Minibinder substitutions against an SH3b domain-containing protein

The target was an SH3b domain-containing protein from Streptomyces.

Target sequence: MQLRAPARMAATAVLALSVTAGLAVTTAPTARAAQMPCKPRVYYKINTSGVNFRTGPSTSYASKGLLYKGDWGKKIATKGSWIKLRLGQKSRTGLAKNTTGWVAKKYAYDCVPLQLD

Starting binder: QPHYDFEAIESGEDYSFDEVASALRYLVRELGDRARARRILDRLVRSGELPPEFEREFEAIINS

Co-folded model of the target and the binder:
């Protein structure tokens, strides 16, 4: 008697493949990925997650919340190693579009060219 | 070889939480310094700014 549950394993594998009707991956746009302008070169994207978005340009200022990788904004000021951003879209954690705050410049990189095509 | 300033992280200098996770992994896996890893996490928990997802991740690293 070799009637283990191979059908259960096979059926599982088949179902997993059919879920890849990842036809849904057909460009359902991820708003966060498509929206950062590159010109003029004043737009910056956060390259790591868990970055404090502060009320001022040092670690002594309160955090408004965290930015995550892919959040982005327009540079509206700089001071030393800090950059003030105005968010170009709602942040991953729900900070509204156009919220302003300061991040350490080392976490923000300037616009990735729209040559992502 | 990673460049972590554990004294700065422990004292509360601003690091992203992704960077803290990497530093904690290095402390535990490469240096065996769970005591320092615990001090860093305890400070972050006391700060009130550590989201639950990062707290869970950091606890898992320290207990690994």
């Amino acid at each position: 008697m070799q009637l283990r549950a191979p059908a259960r394993m096979a059926a599982t594998a088949v179902l997993a493949l059919s879920v890849t009707a990842g036809l849904a991956v057909t460009t359902a746009p991820t708003a966060r990925a498509a929206q950062m302008p590159c010109k003029p070169r004043v737009y910056y994207k956060i390259n790591t997650s868990g970055v404090n978005f502060r009320t001022g340009p040092s670690t002594s200022y309160a955090s408004k919340g965290l930015l995550y990788k892919g959040d982005w904004g327009k540079k509206i000021a700089t001071k030393g190693s800090w950059i003030k951003l105005r968010l170009g879209q709602k942040s991953r954690t729900g900070l509204a579009k156009n919220t302003t705050g300061w991040v350490a410049k080392k976490y923000a990189y300037d616009c990735v060219p729209l040559q992502l095509d | 070889q990673p460049h972590y300033d554990f004294e700065a992280i422990e004292s509360g200098e601003d690091y992203s939480f992704d960077e803290v996770a990497s530093a904690l992994r290095y402390l535990v896996r490469e240096l065996g310094d769970r005591a320092r890893a615990r001090r860093i996490l305890d400070r972050l928990v006391r700060s009130g700014e550590l989201p639950p997802e990062f707290e869970r991740e950091f606890e898992a690293i320290i207990n690994s």

All structures and outcomes came from computation, and none was measured experimentally.

1. Y15H changed a binder loop tyrosine that grazed target Gly50 and Tyr107. Predicted direction of binding: none, so the starting design was kept. Histidine made the same marginal contacts, although binder Asp14 lost its hydrogen bond to target Asn52. The tyrosine side chain probably contributed little.

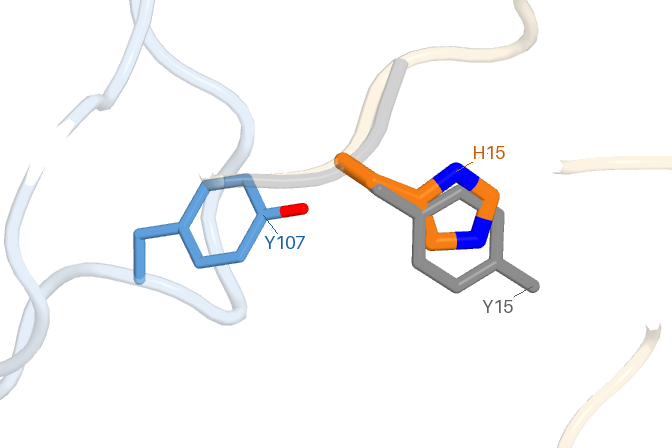
Y15H beside target Tyr107, with the old side chain gray, the new one orange and target residues blue. Only one of the repeated predictions is pictured each time, with dashes for its possible hydrogen bonds; the text counts only contacts that most of the models share.

2. D14G removed a loop aspartate that formed a salt bridge with target Arg54, hydrogen-bonded to Asn52, rested against Thr59 and bonded through its backbone to Tyr107. The model indicated greatly impaired binding. No reliable pose emerged; glycine probably sacrificed the side-chain contacts and loosened the loop.

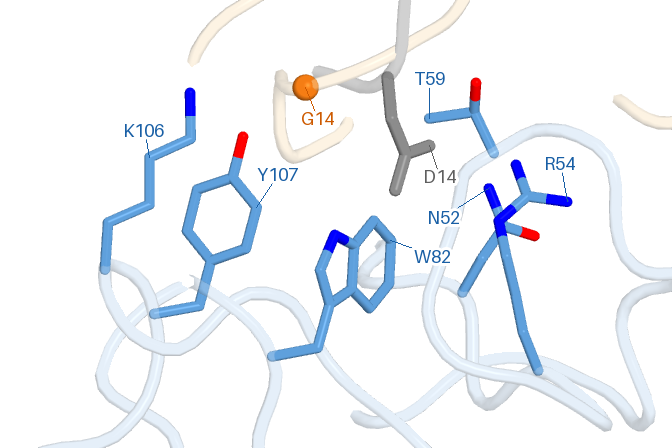
D14G overlaid on the earlier pose, near target Asn52, Arg54 and Thr59.

3. E19K reversed the charge of a helix 2 glutamate that hydrogen-bonded to and lay against target Tyr107. The prediction was a regression from the best design so far. The binder's placement was uncertain, but lysine cannot accept a side-chain hydrogen bond, which may explain the loss.

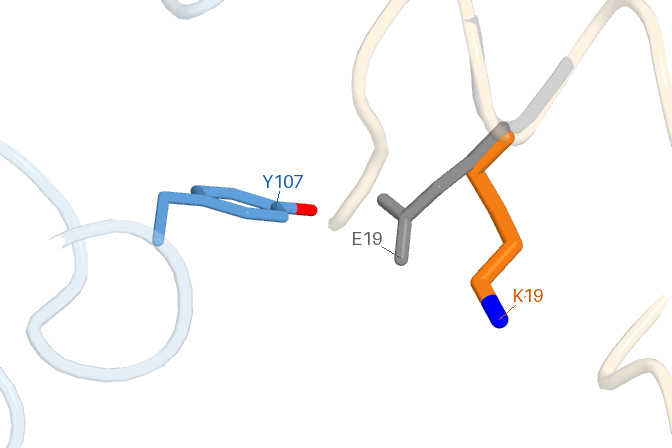
E19K overlaid on the earlier pose, beside target Tyr107.

4. E13Q+D14L+F17L+S47T replaced the salt-bridging aspartate and binder Phe17, which touched target Gly50 and Leu66 and shared a backbone hydrogen bond with Gly50. Binder Glu13 and Ser47 lacked persistent contacts. Predicted binding moved upward, making this the best design so far. Binder Leu14 packed against target Thr59, Trp82 and Lys106, with a backbone bond to Lys106. Binder Leu17 lost target Leu66 but added a backbone bond to Ser49, and binder Gln13 brushed target Thr59. These contacts may have offset the lost salt bridge, though no substitution was isolated.

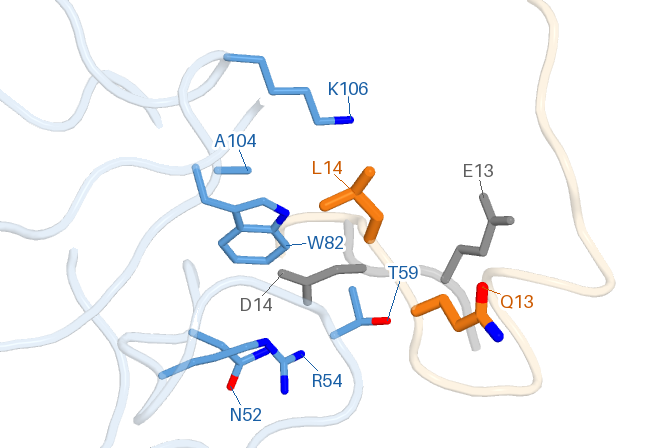
D14L and E13Q near target Thr59, Trp82 and Lys106.

5. D5N+L14D changed a loop aspartate with no lasting contact and the leucine against target Thr59, Trp82 and Lys106. The model indicated improved binding, and both substitutions were carried forward. Binder Asp14 regained its bonds to target Asn52, Arg54 and Tyr107 while touching Thr59 and Trp82. Charge pairing plausibly helped, but D5N may also have contributed.

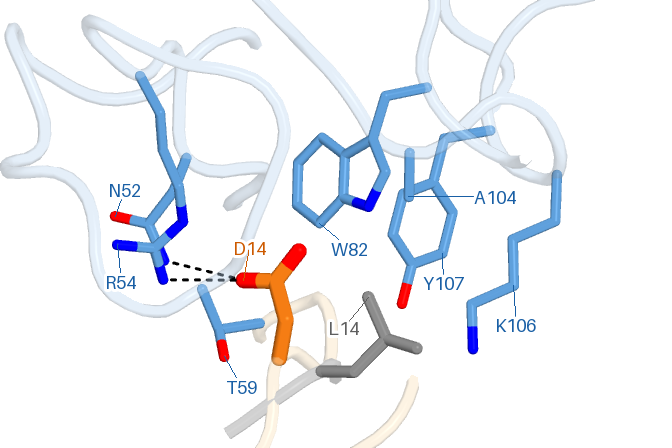
L14D near target Asn52, Arg54, Trp82 and Tyr107.

6. Y15I+S16T+E19L+F54Y altered the binder's marginal Tyr15, its Ser16 (hydrogen-bonded to target Thr48 and Tyr107), its Glu19 (bonded to target Tyr107) and its Phe54 (against target Ser49 and Tyr68). A large regression was predicted. The complex could not be modelled reliably. Crowding at position 16 or losing the glutamate's bond were possible causes.

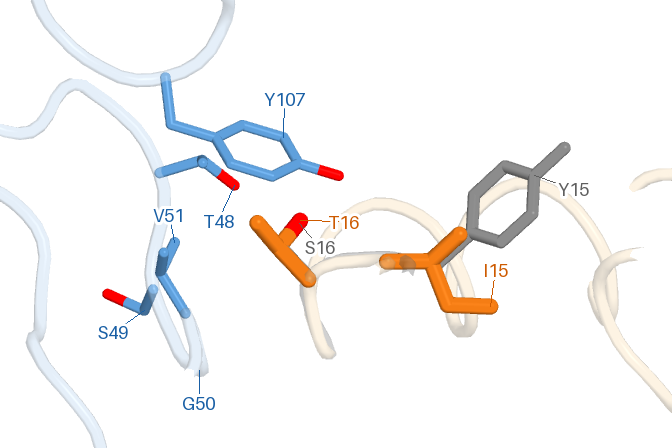
S16T and Y15I overlaid on the earlier pose, near target Thr48, Gly50 and Tyr107.

7. D14E+L17I+E19Q+F54W replaced binder residues that met, respectively, target Arg54, the Ser49–Gly50 backbone, Tyr107 and Tyr68. Predicted direction of binding: steeply downward. No dependable pose was found. Each substitution was chemically conservative, suggesting that side-chain length or shape mattered somewhere in this set.

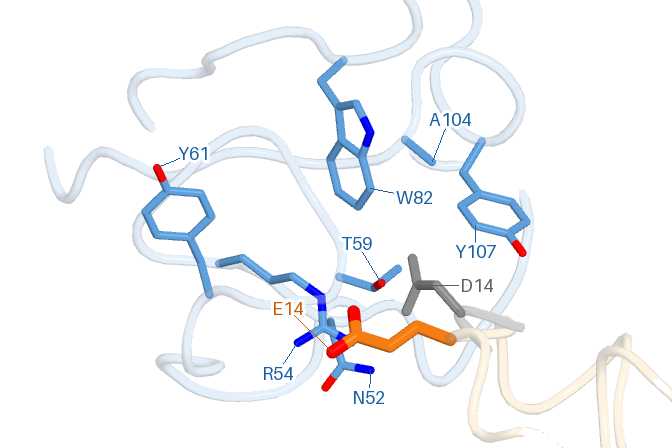
D14E overlaid on the earlier pose, near target Asn52, Arg54 and Trp82.

8. H3F+Q13D+Y15F+R56E changed binder Tyr15, which skimmed target Gly50 and Tyr107, and otherwise only residues without stable contacts. Modelled binding was severely impaired. The pose was uncertain, and the earlier contacts did not explain so large a loss.

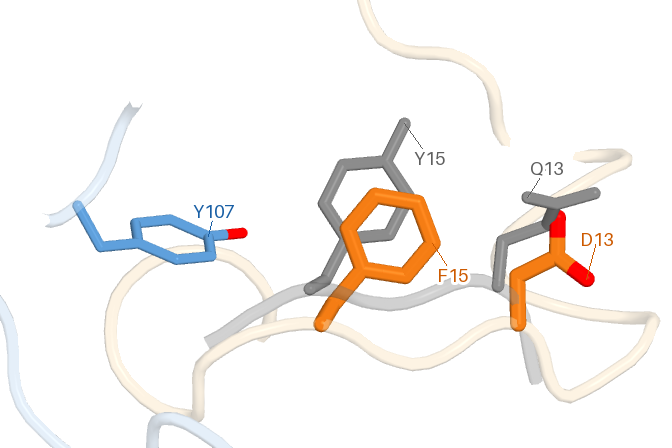
Y15F and Q13D overlaid on the earlier pose, beside target Tyr107.

9. D14T replaced only the aspartate bonded to target Asn52, Arg54 and Tyr107. This mutant was a predicted regression from the best design so far. Threonine retained just the packing against target Thr59, probably because its neutral, branched side chain offered neither aspartate's charge nor leucine's nonpolar reach.

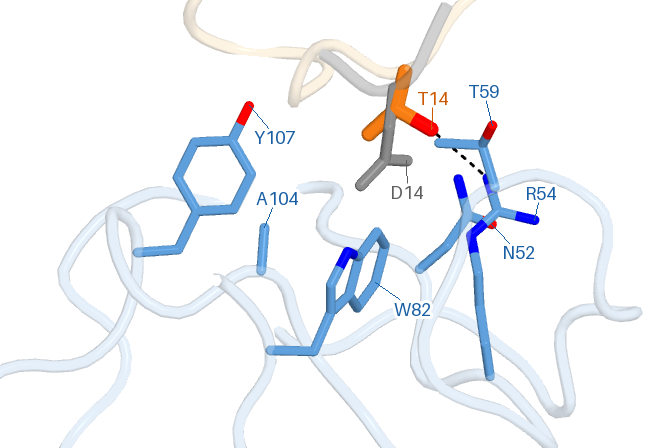
D14T near target Asn52, Arg54 and Thr59.

10. Y15H recurred in the updated binder, where the tyrosine still grazed target Gly50 and Tyr107. Predicted binding stayed about level, and the substitution was not kept. Histidine touched the same residues just as lightly, again suggesting that either ring could serve.

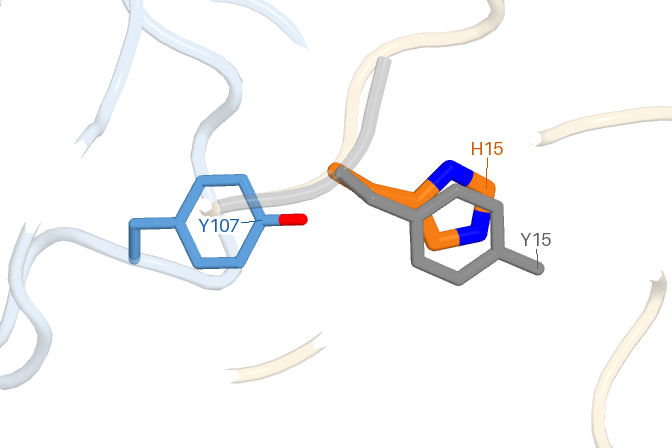
Y15H beside target Tyr107.

11. D14N+L17E changed the aspartate paired with target Arg54 and the helix 2 leucine lying against target Gly50. The model indicated greatly impaired binding. It gave no trustworthy placement. Neutralizing the aspartate and putting a charge at a packing position could each have been costly.

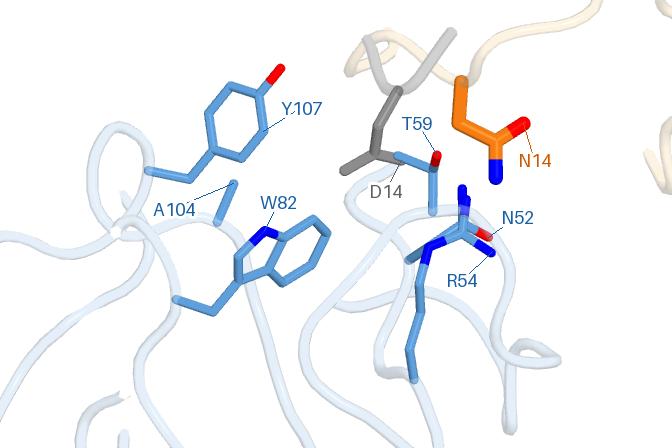
D14N overlaid on the earlier pose, near target Asn52, Arg54 and Trp82.

12. D14Q+D18V replaced the same loop aspartate and binder Asp18, which held the backbone of target Ser49 through both its side chain and its backbone. The prediction fell far below the best design so far. The pose was unresolved. Glutamine cannot form a salt bridge and valine's side chain cannot hydrogen-bond, so either might have been responsible.

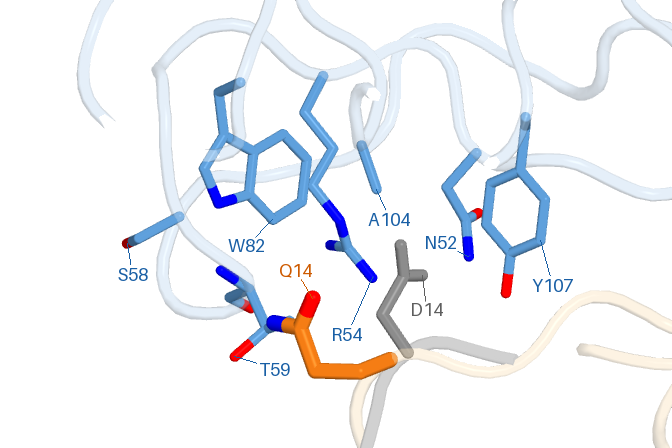
D14Q overlaid on the earlier pose, near target Asn52, Arg54 and Thr59.

13. E19A shortened the glutamate bonded to target Tyr107. Predicted direction of binding: downward. Alanine only brushed target Thr48 and Tyr107. Together with E19K, this suggested that the position needed both reach and a hydrogen-bond acceptor for the tyrosine hydroxyl.

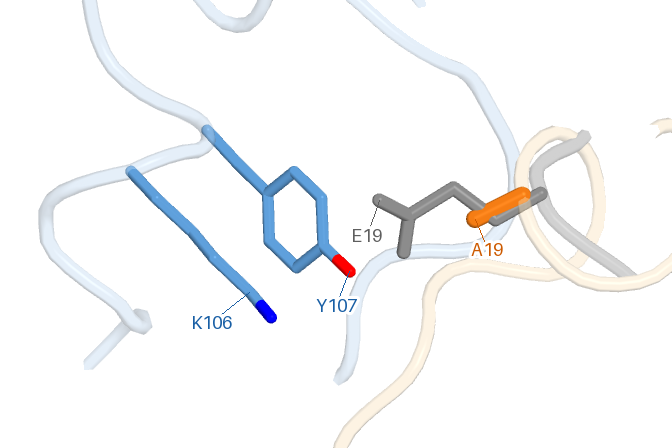
E19A near target Lys106 and Tyr107.

14. S16D+F54Y changed the loop serine nestled against target Thr48 and Tyr107 and the helix 4 phenylalanine against target Ser49 and Tyr68. Modelled binding was impaired. The binder adopted a different pose, with its Asp16 grazing target Thr78 and its Tyr54 against target Pro57 and Lys79. The original site may have accommodated the added charge or hydroxyl poorly.

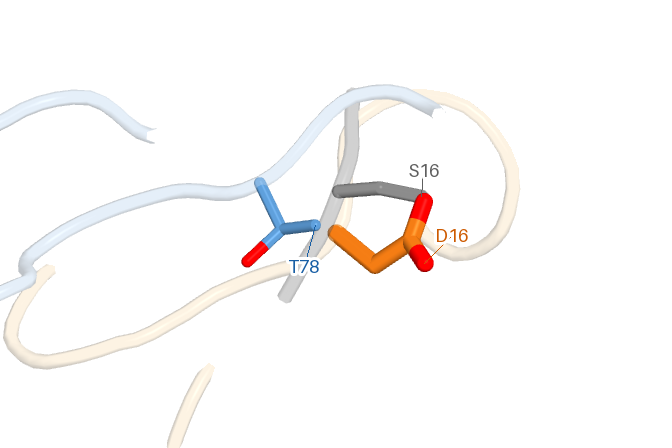
S16D near target Thr78, with the old binder overlaid on the new pose.

15. L17I+E53M replaced the leucine whose backbone bonded to target Ser49 and Gly50 and a helix 4 glutamate hydrogen-bonded to target Tyr68. A large regression was computed. No credible pose remained. As in mutant 7, isoleucine's branching near the backbone might have disturbed those bonds, but L17I was never tested alone.

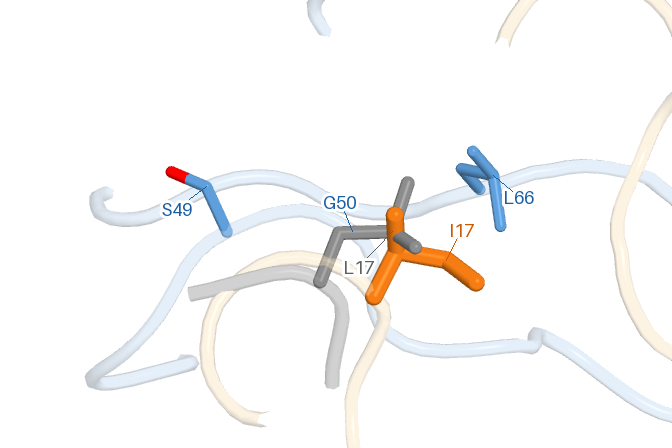
L17I near target Ser49, Gly50 and Leu66.

16. D14G again removed the aspartate paired with target Arg54, which now also touched target Trp82. Predicted binding moved sharply downward. The binder could not be placed with confidence, reinforcing the inference that this loop depended on a side chain at position 14.

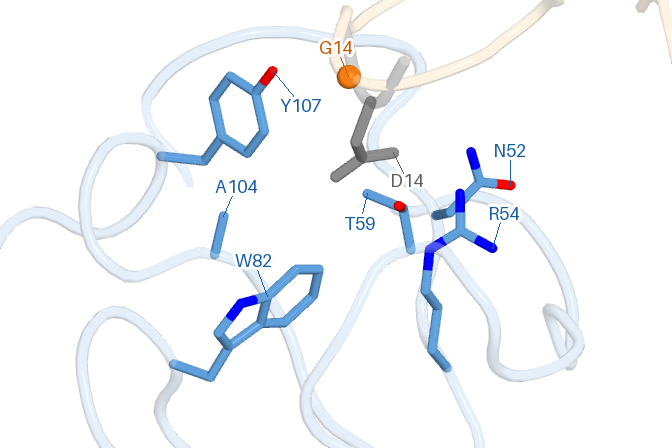
D14G near target Arg54, Thr59 and Trp82.

17. S16A+D18T+E53Y+F54M replaced side chains hydrogen-bonded to target Thr48, Ser49 and Tyr68, respectively, and the ring against target Ser49 and Tyr68. The model indicated severely impaired binding. No new contacts could be assigned reliably. Disrupting several polar contacts together was a plausible cause.

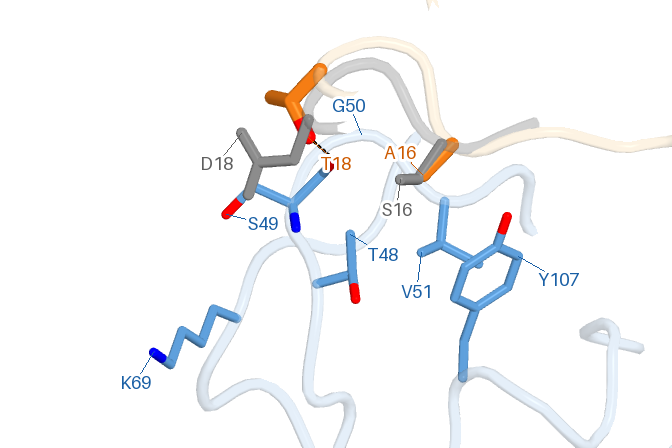
S16A and D18T near target Thr48, Ser49 and Tyr107.

18. L44V shortened a helix 3 leucine that had no sustained contact with the target. The prediction was a large improvement on the best design so far, and the substitution was kept. Valine also stayed off the target, yet binder Gly12, Asp14 and Tyr15 gained backbone hydrogen bonds to target Thr59, Lys106 and Tyr107, respectively. Binder Asp14 and Glu53 lost their bonds to target Asn52 and Tyr68, and binder Phe54 left target Ser49. The effect was presumably indirect, perhaps through internal repacking that seated the loop better.

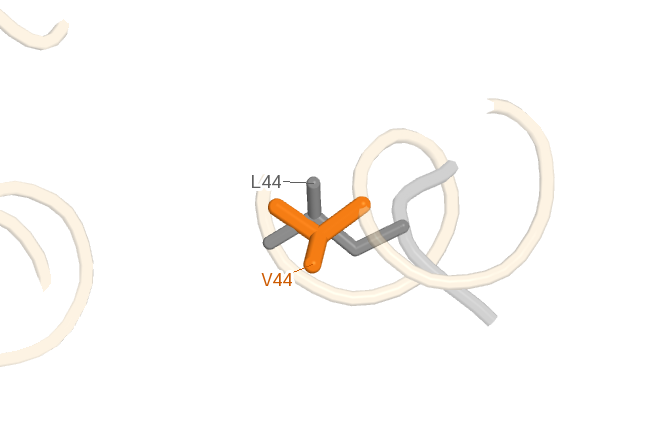
L44V, with the old binder overlaid on the new pose and no target residue close enough to draw.

19. D14Q+Y15F changed the aspartate engaging target Arg54, Thr59, Trp82, Lys106 and Tyr107, and the tyrosine whose backbone now bonded to target Tyr107. Predicted direction of binding: steeply downward. No reliable complex emerged. Losing the aspartate was a likely cause, although Y15F had also appeared in mutant 8 and could not be cleared.

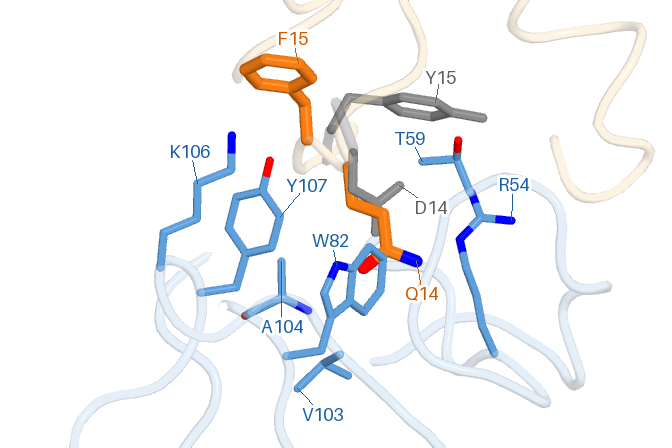
D14Q and Y15F overlaid on the earlier pose, near target Arg54, Trp82 and Tyr107.

The best design overall was mutant 18, which carried D5N+E13Q+F17L+L44V+S47T and was predicted to bind far better than the start, with a confidently modelled interface.

Final binder: QPHYNFEAIESGQDYSLDEVASALRYLVRELGDRARARRILDRVVRTGELPPEFEREFEAIINS

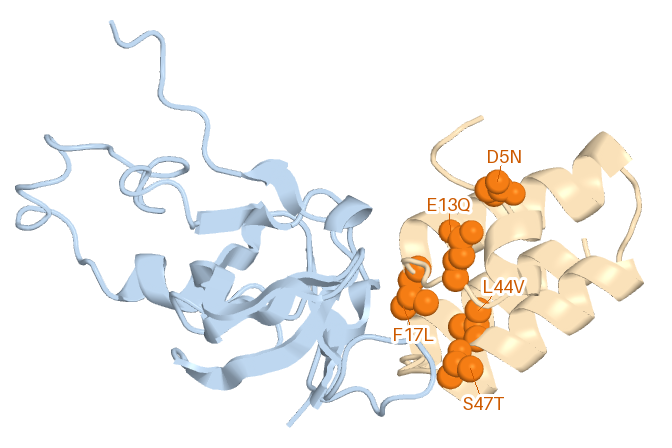
The final complex, with the target pale blue, the binder pale orange and side chains that differ from the start as orange spheres.

The predictions favored an interface carried by binder positions 14–19. Aspartate suited position 14, opposite target Arg54, although leucine was tolerated in one combination. The favored binder had a small hydroxyl side chain at 16 for target Thr48, leucine at 17 against target Gly50, aspartate at 18 for target Thr48 and Ser49, and glutamate at 19 for target Tyr107. Beyond this stretch, its Thr47 and Glu49 made backbone bonds to target Arg54 and Asn52, its Glu49 and Pro51 covered target Leu66, and its Phe54 met target Tyr68. Valine was strongly preferred to leucine at 44, outside the interface.

The predictions argued against glycine or threonine at 14, lysine or alanine at 19, and most simultaneous changes to contact residues, even conservative ones. Preferences at 16–18, 53 and 54 were less certain because those positions changed only in combinations.